# Reshaping a nanobody against an ascorbate-specific EIIA protein

The starting design was a nanobody that used all three CDRs and part of its framework to sit against its target, the ascorbate-specific PTS system EIIA component from Bifidobacteriaceae.

Target: MSYFQPNGMLYVDQVSDWREAVDLVTRPLLDAGTIERGYVDAIKTSIASPGGTYIDLGGGVALAHARPESGVVSTSLSVLRVGKPFLLADDEAHPINTMFCLAAKDSNAHIDLMQSLALLLTDSGKLAALNASSNVDELAAALA

Starting nanobody: EVQLVESGGGLVQAGGSLRLSCVASGIDIEKSATAWYRQPPGNERDWVATILGEFTFYADSVKGRFTVSRDNAKNTLYLQMNSLEPEDTATYYCWDFWDIIWGQGTLVTVSS

Here is the predicted structure of the unmutated complex.
Amino acid sequence: MSYFQPNGMLYVDQVSDWREAVDLVTRPLLDAGTIERGYVDAIKTSIASPGGTYIDLGGGVALAHARPESGVVSTSLSVLRVGKPFLLADDEAHPINTMFCLAAKDSNAHIDLMQSLALLLTDSGKLAALNASSNVDELAAALA
Amino acid sequence: EVQLVESGGGLVQAGGSLRLSCVASGIDIEKSATAWYRQPPGNERDWVATILGEFTFYADSVKGRFTVSRDNAKNTLYLQMNSLEPEDTATYYCWDFWDIIWGQGTLVTVSS
């Protein structure tokens, strides 16, 4: 996964809600200048809207993304692993333990990032390692 | 203009089969991550299947029964549904992850 920003792999024991998870996972991209505040706002608006839990990809994994015109400056990726699962959109049917933030400048970058994520989600060994990770070093090792 | 148009829904008996189509315009479905979702009556939309390049992914509830596929020449996404059960009753939607757009949906009713 070649698009990760510095400090773009995060681990926390818990979050207060899904909005905090979005703030945490997007912070490294904001700090790196690869996204603008509008992108964060668009992600939150999307999740809060009817049908917004579509980003639950299964296996406890969610994808935080929006259209690039909302504030993507350059293609970038970050990930947040949460020890205690949180509920996407406060919905009991959607417990999440890992959130990826995917910011793609164009459609080619988007498909590349989606393919990398698909490889991770279909690799049972990597997914098990991801689900067992309890710090940034273990998370980074699982995604390597 | 990006549009996704689903078709092929209808009434089918339990154990039966149905093939859904989603015709895309304004996007190149070959270069997109596209998916089927379904909304059972009175419930939220649930993920069913995704196709991305040569990869396909399925919800546990449909594995072995449903097959997602793509015809790049027709810019069309398909969902082949076999061994249908009453709990498969839903409006089925086509979705595109890049354009963040839904189709209008096609209703599938599975009778016991």

Numbering is sequential along each chain, not by an antibody scheme. The binder's A33 in CDR1 and L52, F55 and F57 in CDR2 lay along the target's helical stretch from I111 to T122. In CDR3, F97 reached target L57, H65 and M114, while W98, D99 and I100 gathered around target R67. Binder Y37, W95 and W102 met target Y54.

All structures and outcomes here are computed predictions, with no binding measurements behind them.

## 1. F55G

The CDR2 substitution F55G ranked worse than the starting design, which remained the baseline. The phenylalanine had rested on target L119, whereas glycine made no lasting contact. Binder L52 picked up target A118, but that apparently did not replace the lost hydrophobic packing.

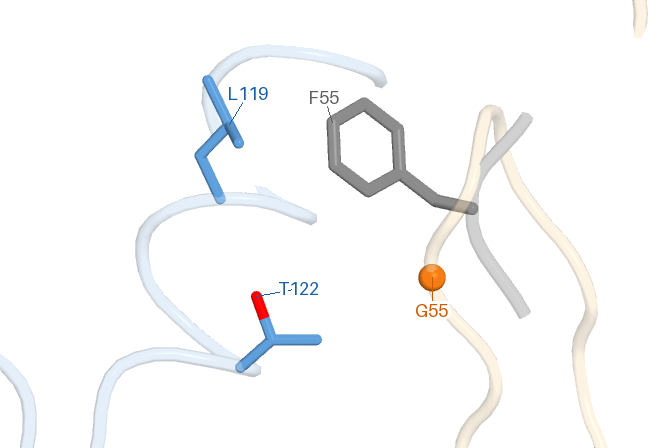
F55G near target L119 and T122, with the old side chain in gray, the new residue in orange and target residues in blue. Each close-up shows one of several predicted models, with close polar atoms joined by dashes; the description keeps to bonds found in a majority of the models.

## 2. F97W

F97W, in CDR3, left predicted binding about the same and was not kept. Tryptophan retained target L57, H65 and M114 and also reached Y54, I55 and L63. The site seemed to have room for a larger ring system, but touching more residues brought no advantage.

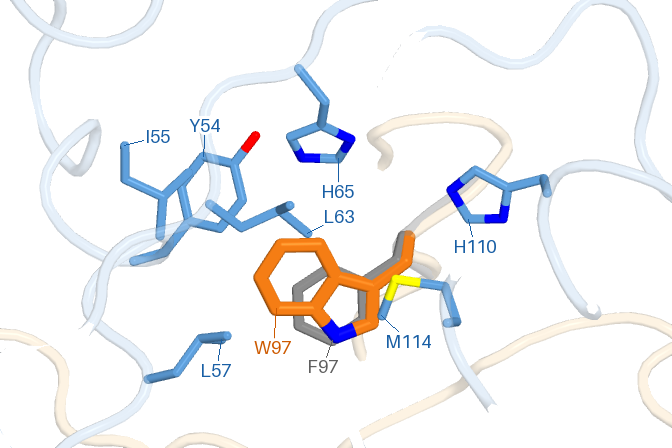
F97W among target Y54, I55, L57, L63, H65 and M114.

## 3. F55I + W98H

The mutant F55I + W98H ranked far worse. In the baseline, F55 touched target L119, while W98 made a backbone hydrogen bond to target R67 and lay against R67, P68, D106, S107 and H110. The mutant could not be placed reliably on the target. Losing the broad tryptophan surface is a plausible cause, though neither substitution was tried alone.

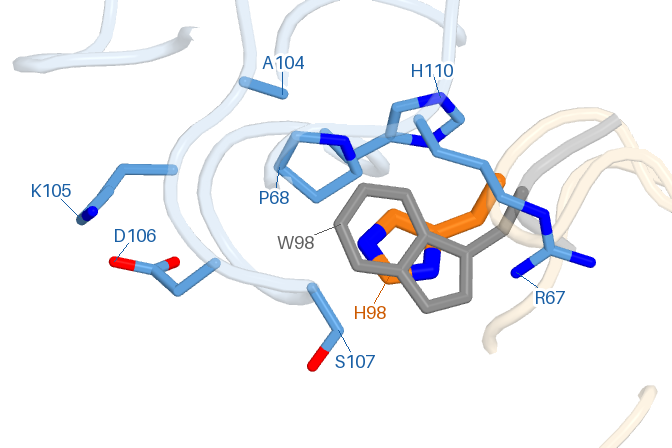
W98H beside target R67, P68, D106, S107 and H110.

## 4. S32G + G53L

Predicted binding was weaker with S32G + G53L. In CDR1, glycine gave up serine's faint contact with target I111; in CDR2, leucine settled against target Q115, which G53 had only grazed. Despite gains at target A118 and H65, binder A33 lost target M114, and binder L52 lost I111 and Q115. The pair may have disturbed the seating along the helix.

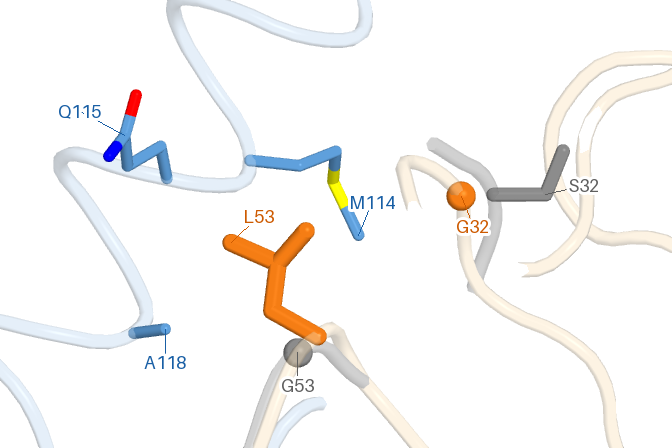
S32G + G53L near target M114, Q115 and A118, with the old binder superimposed on the new pose.

## 5. S32E + A33Y

The CDR1 pair S32E + A33Y was inferior by the score. Glutamate found no stable partner, and tyrosine met target M114 just as alanine had. Binder F55 gained target A118, but binder L52 lost I111 and F97 lost M114, suggesting that the added bulk displaced neighbouring side chains.

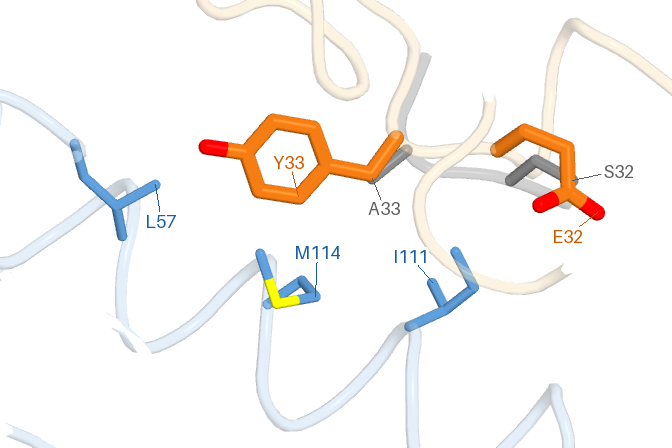
S32E + A33Y with target L57, I111 and M114.

## 6. L52V

L52V ranked better and became the baseline. This CDR2 valine, one carbon smaller than leucine, kept target I111, M114 and Q115. Meanwhile, binder F55 gained target A118 and binder F57 gained L121. A shorter side chain probably let the rest of CDR2 settle closer to the helix.

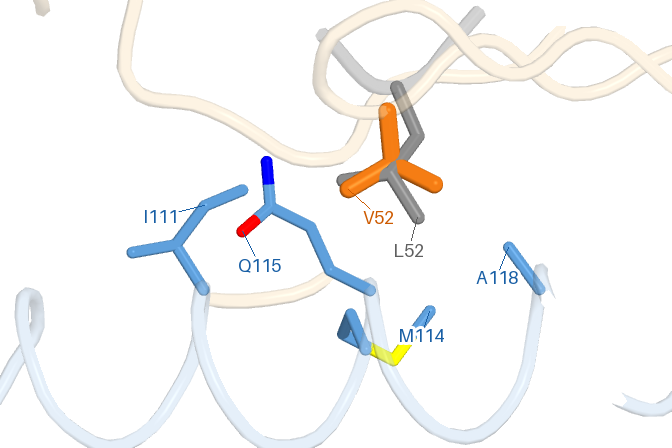
L52V facing target I111, M114, Q115 and A118.

## 7. V52F + I100P

With V52F + I100P, predicted binding was far weaker than for the new baseline. Phenylalanine added target A118, but binder F57 lost target L121, and binder W47 and F97 lost target L57. In CDR3, I100 had covered target H65, A66 and R67; proline merely brushed Y54 and R67. Crowding at the helix and a constrained CDR3 backbone could both have contributed.

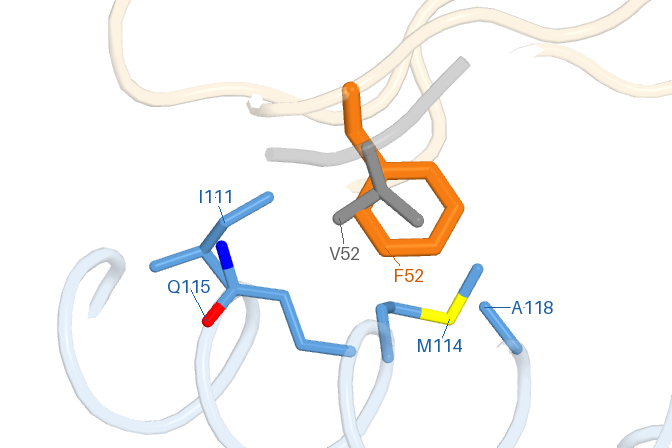
V52F against target I111, M114, Q115 and A118.

## 8. F57Y + I100V

F57Y + I100V ranked worse. In CDR2, tyrosine kept the phenylalanine's contacts with target A118, L121 and T122. In CDR3, the shorter valine held target R67 but no longer reached H65 or A66. That lost packing may explain the decline, although a hydroxyl beside a largely nonpolar patch could also carry a cost.

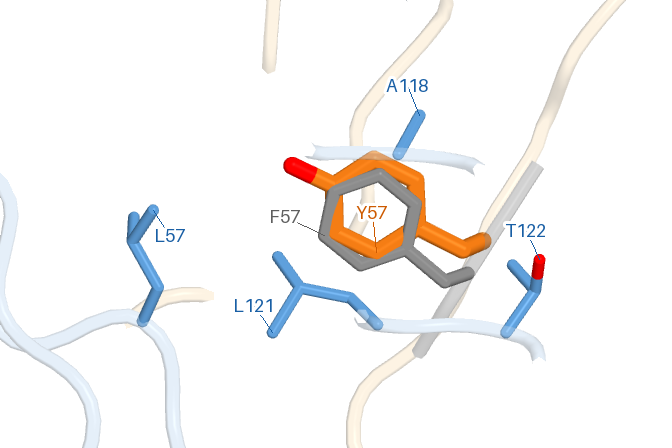
F57Y near target L57, A118, L121 and T122.

## 9. F55V + W98Y

F55V + W98Y was roughly level by the score, so the baseline stood. Valine kept target A118 and L119 and added T122. Tyrosine preserved the tryptophan's packing except at target R67, where a backbone hydrogen bond now came from binder D99 instead. Both substitutions may have been tolerated, or their effects may have cancelled.

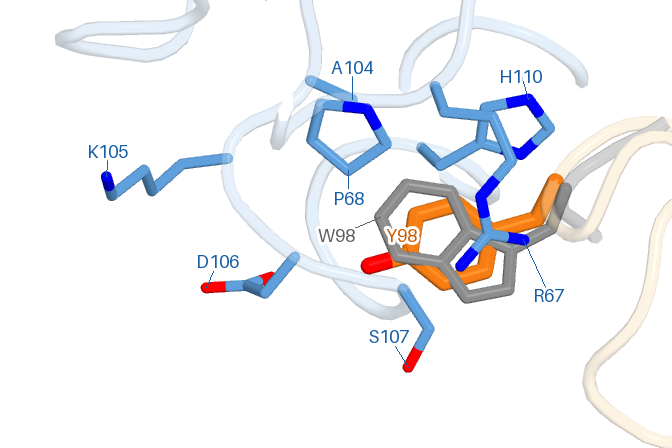
W98Y alongside target R67, P68, D106, S107 and H110.

## 10. F57L + I100H

Predicted binding was stronger with F57L + I100H, and both were carried forward. Leucine covered target A118, L121 and T122 without needing a ring. Histidine kept target H65, A66 and R67 and added a hydrogen bond to H65, which isoleucine's side chain cannot make.

The backbone hydrogen bond to target R67 passed from binder W98 to D99, while D99 lost its salt bridge and binder F97 lost target L57. The new polar contact may have helped, but the credit belongs to the pair.

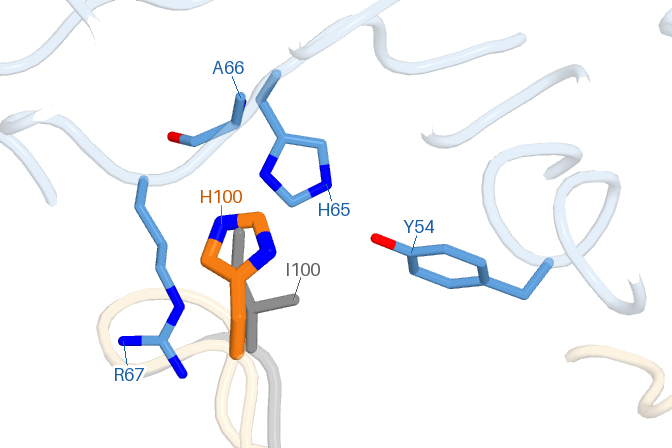
I100H with target Y54, H65, A66 and R67.

## 11. V52L + F97L

V52L + F97L ranked far worse than the updated baseline. Leucine at binder position 52 lost target I111, and leucine at 97 lost target L63 and H65, keeping only M114. Binder L57 also left target T122. A new hydrogen bond from binder H100 to target Y54 apparently could not offset poorer packing in both loops.

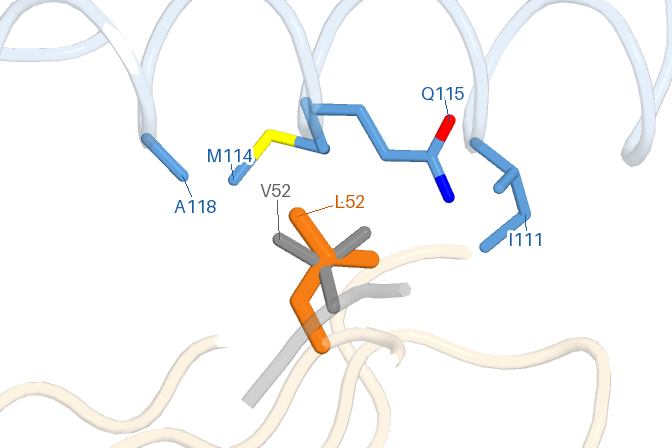
V52L beside target I111, M114, Q115 and A118.

## 12. F97L + H100Y

The CDR3 mutant F97L + H100Y was inferior by the score. Tyrosine retained the histidine's contacts and added hydrogen bonds to the backbone of target H65 and A66. Leucine again fell short of target L63 and H65, a loss that the extra polar contacts did not seem to repay.

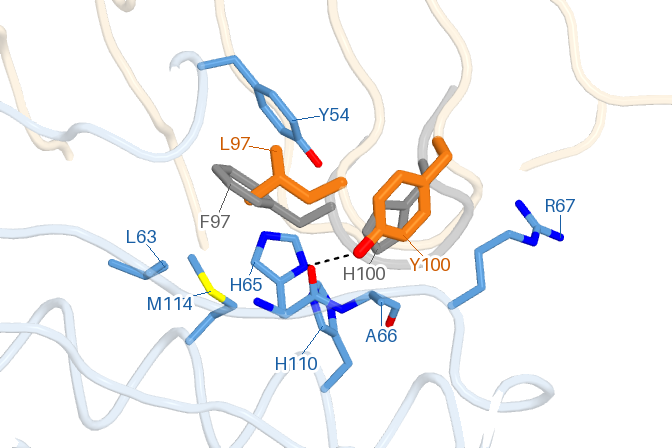
F97L + H100Y among target L63, H65, A66, R67 and M114.

## 13. A33S + F97L

A33S + F97L weakened predicted binding. The small CDR1 serine touched target M114 as alanine had. The visible loss was again at binder position 97, which gave up target L63 and H65, making leucine the likelier cause.

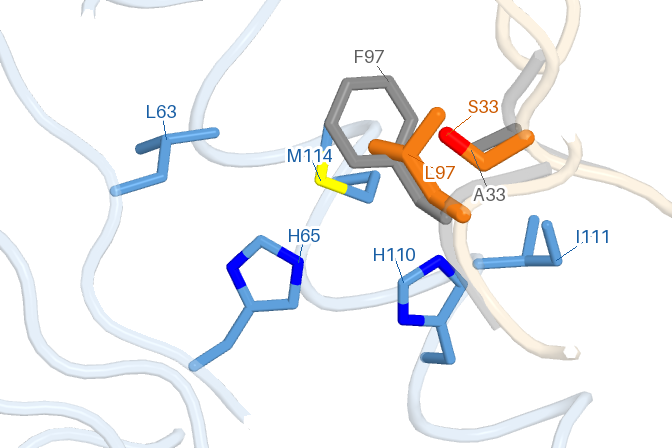
A33S + F97L near target L63, H65, I111 and M114.

## 14. F97L

F97L alone ranked worse. Leucine kept target M114 but not L63 or H65, suggesting that this site needs the reach and flat face of an aromatic ring as well as hydrophobicity. Isolating this substitution also implied that V52L had deepened the decline in mutant 11.

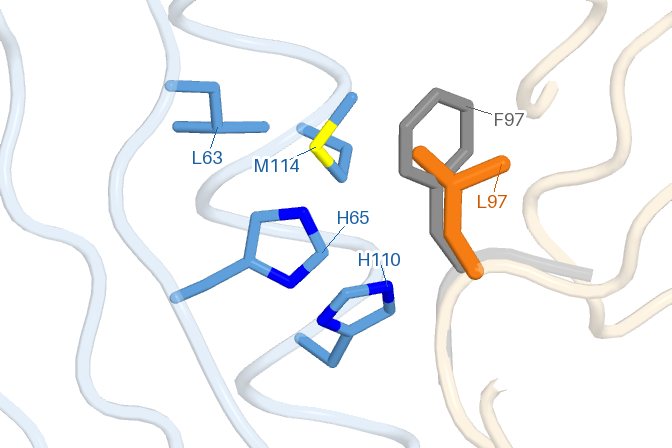
F97L with target L63, H65, H110 and M114.

## 15. V52I + L57F

The CDR2 pair V52I + L57F was far inferior by the score. Isoleucine traded target I111 for A118, while phenylalanine touched the same target residues as leucine. Extra bulk along the helix may have hurt, but these modest contact changes do not explain so large a drop.

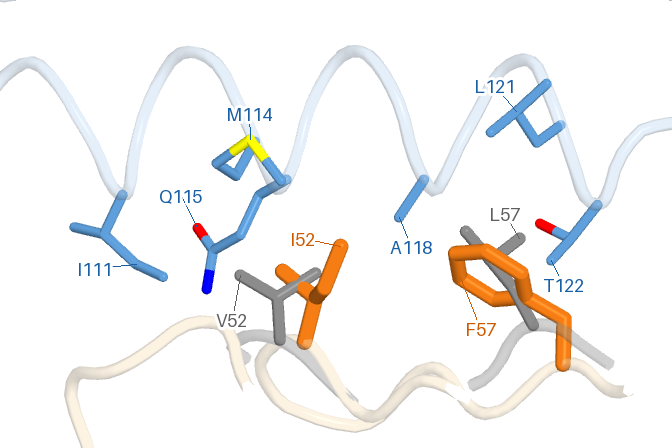
V52I + L57F along target I111, M114, Q115, A118, L121 and T122.

## 16. F97W

On this baseline, F97W ranked about the same and was not adopted. Tryptophan kept target L63, H65 and M114 and added target Y54 and L57. As in mutant 2, phenylalanine seemed already to supply what the site needed.

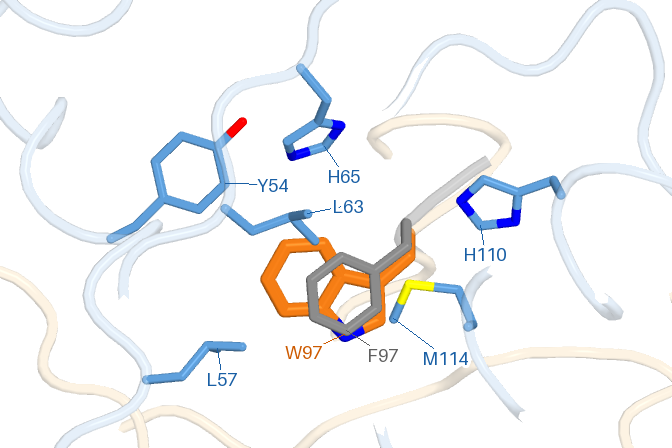
F97W amid target Y54, L57, L63, H65 and M114.

## 17. F55V + W95F

F55V + W95F was superior by the score, and both substitutions were kept. In CDR2, valine held target A118 and L119 and added Q115. In CDR3, phenylalanine lay against target Y54 as tryptophan had. Smaller hydrophobic side chains may have fitted more snugly, but neither substitution was tested alone.

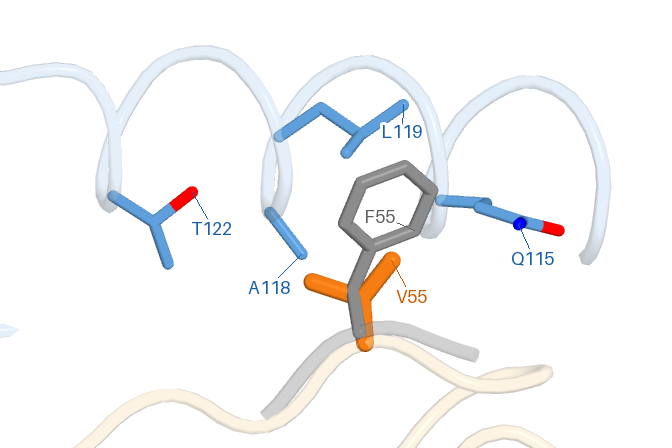
F55V against target Q115, A118, L119 and T122.

## The resulting design

The best design overall carried L52V + F55V + F57L + W95F + I100H. It ranked far better than the start, and its interface was predicted with confidence.

Final nanobody: EVQLVESGGGLVQAGGSLRLSCVASGIDIEKSATAWYRQPPGNERDWVATIVGEVTLYADSVKGRFTVSRDNAKNTLYLQMNSLEPEDTATYYCFDFWDHIWGQGTLVTVSS

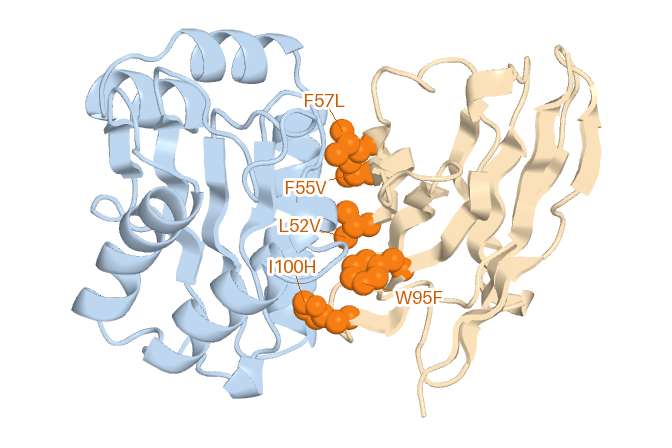
The final complex, with the target in pale blue, the binder in pale orange and side chains that differ from the start as orange spheres.

## What this target wants from a binder

Along the target helix from I111 to T122, the predictions favor compact hydrophobic side chains: binder V52, V55 and L57, with a small A33 against target M114. The evidence is clearest for V52, since the substitutions at 55 and 57 succeeded in pairs.

Elsewhere they favor rings. Binder Y37, F95 and W102 surround target Y54, with Y37 hydrogen bonding to its backbone, and binder W47 meets target L57. Binder position 97 suits phenylalanine or tryptophan against target L63, H65 and M114, and position 98 suits a broad aromatic across target P68, D106, S107 and H110. Binder H100 covers target H65 to R67, although its hydrogen bond did not persist in the final model. Binder D99 makes a backbone hydrogen bond to target R67, and its salt bridge appears dispensable.

The predictions argue against glycine at binder position 55, leucine at 97 and side chains larger than valine at 52. From paired substitutions only, they also caution against bulk at 33 or 53, histidine at 98, and proline or valine at 100.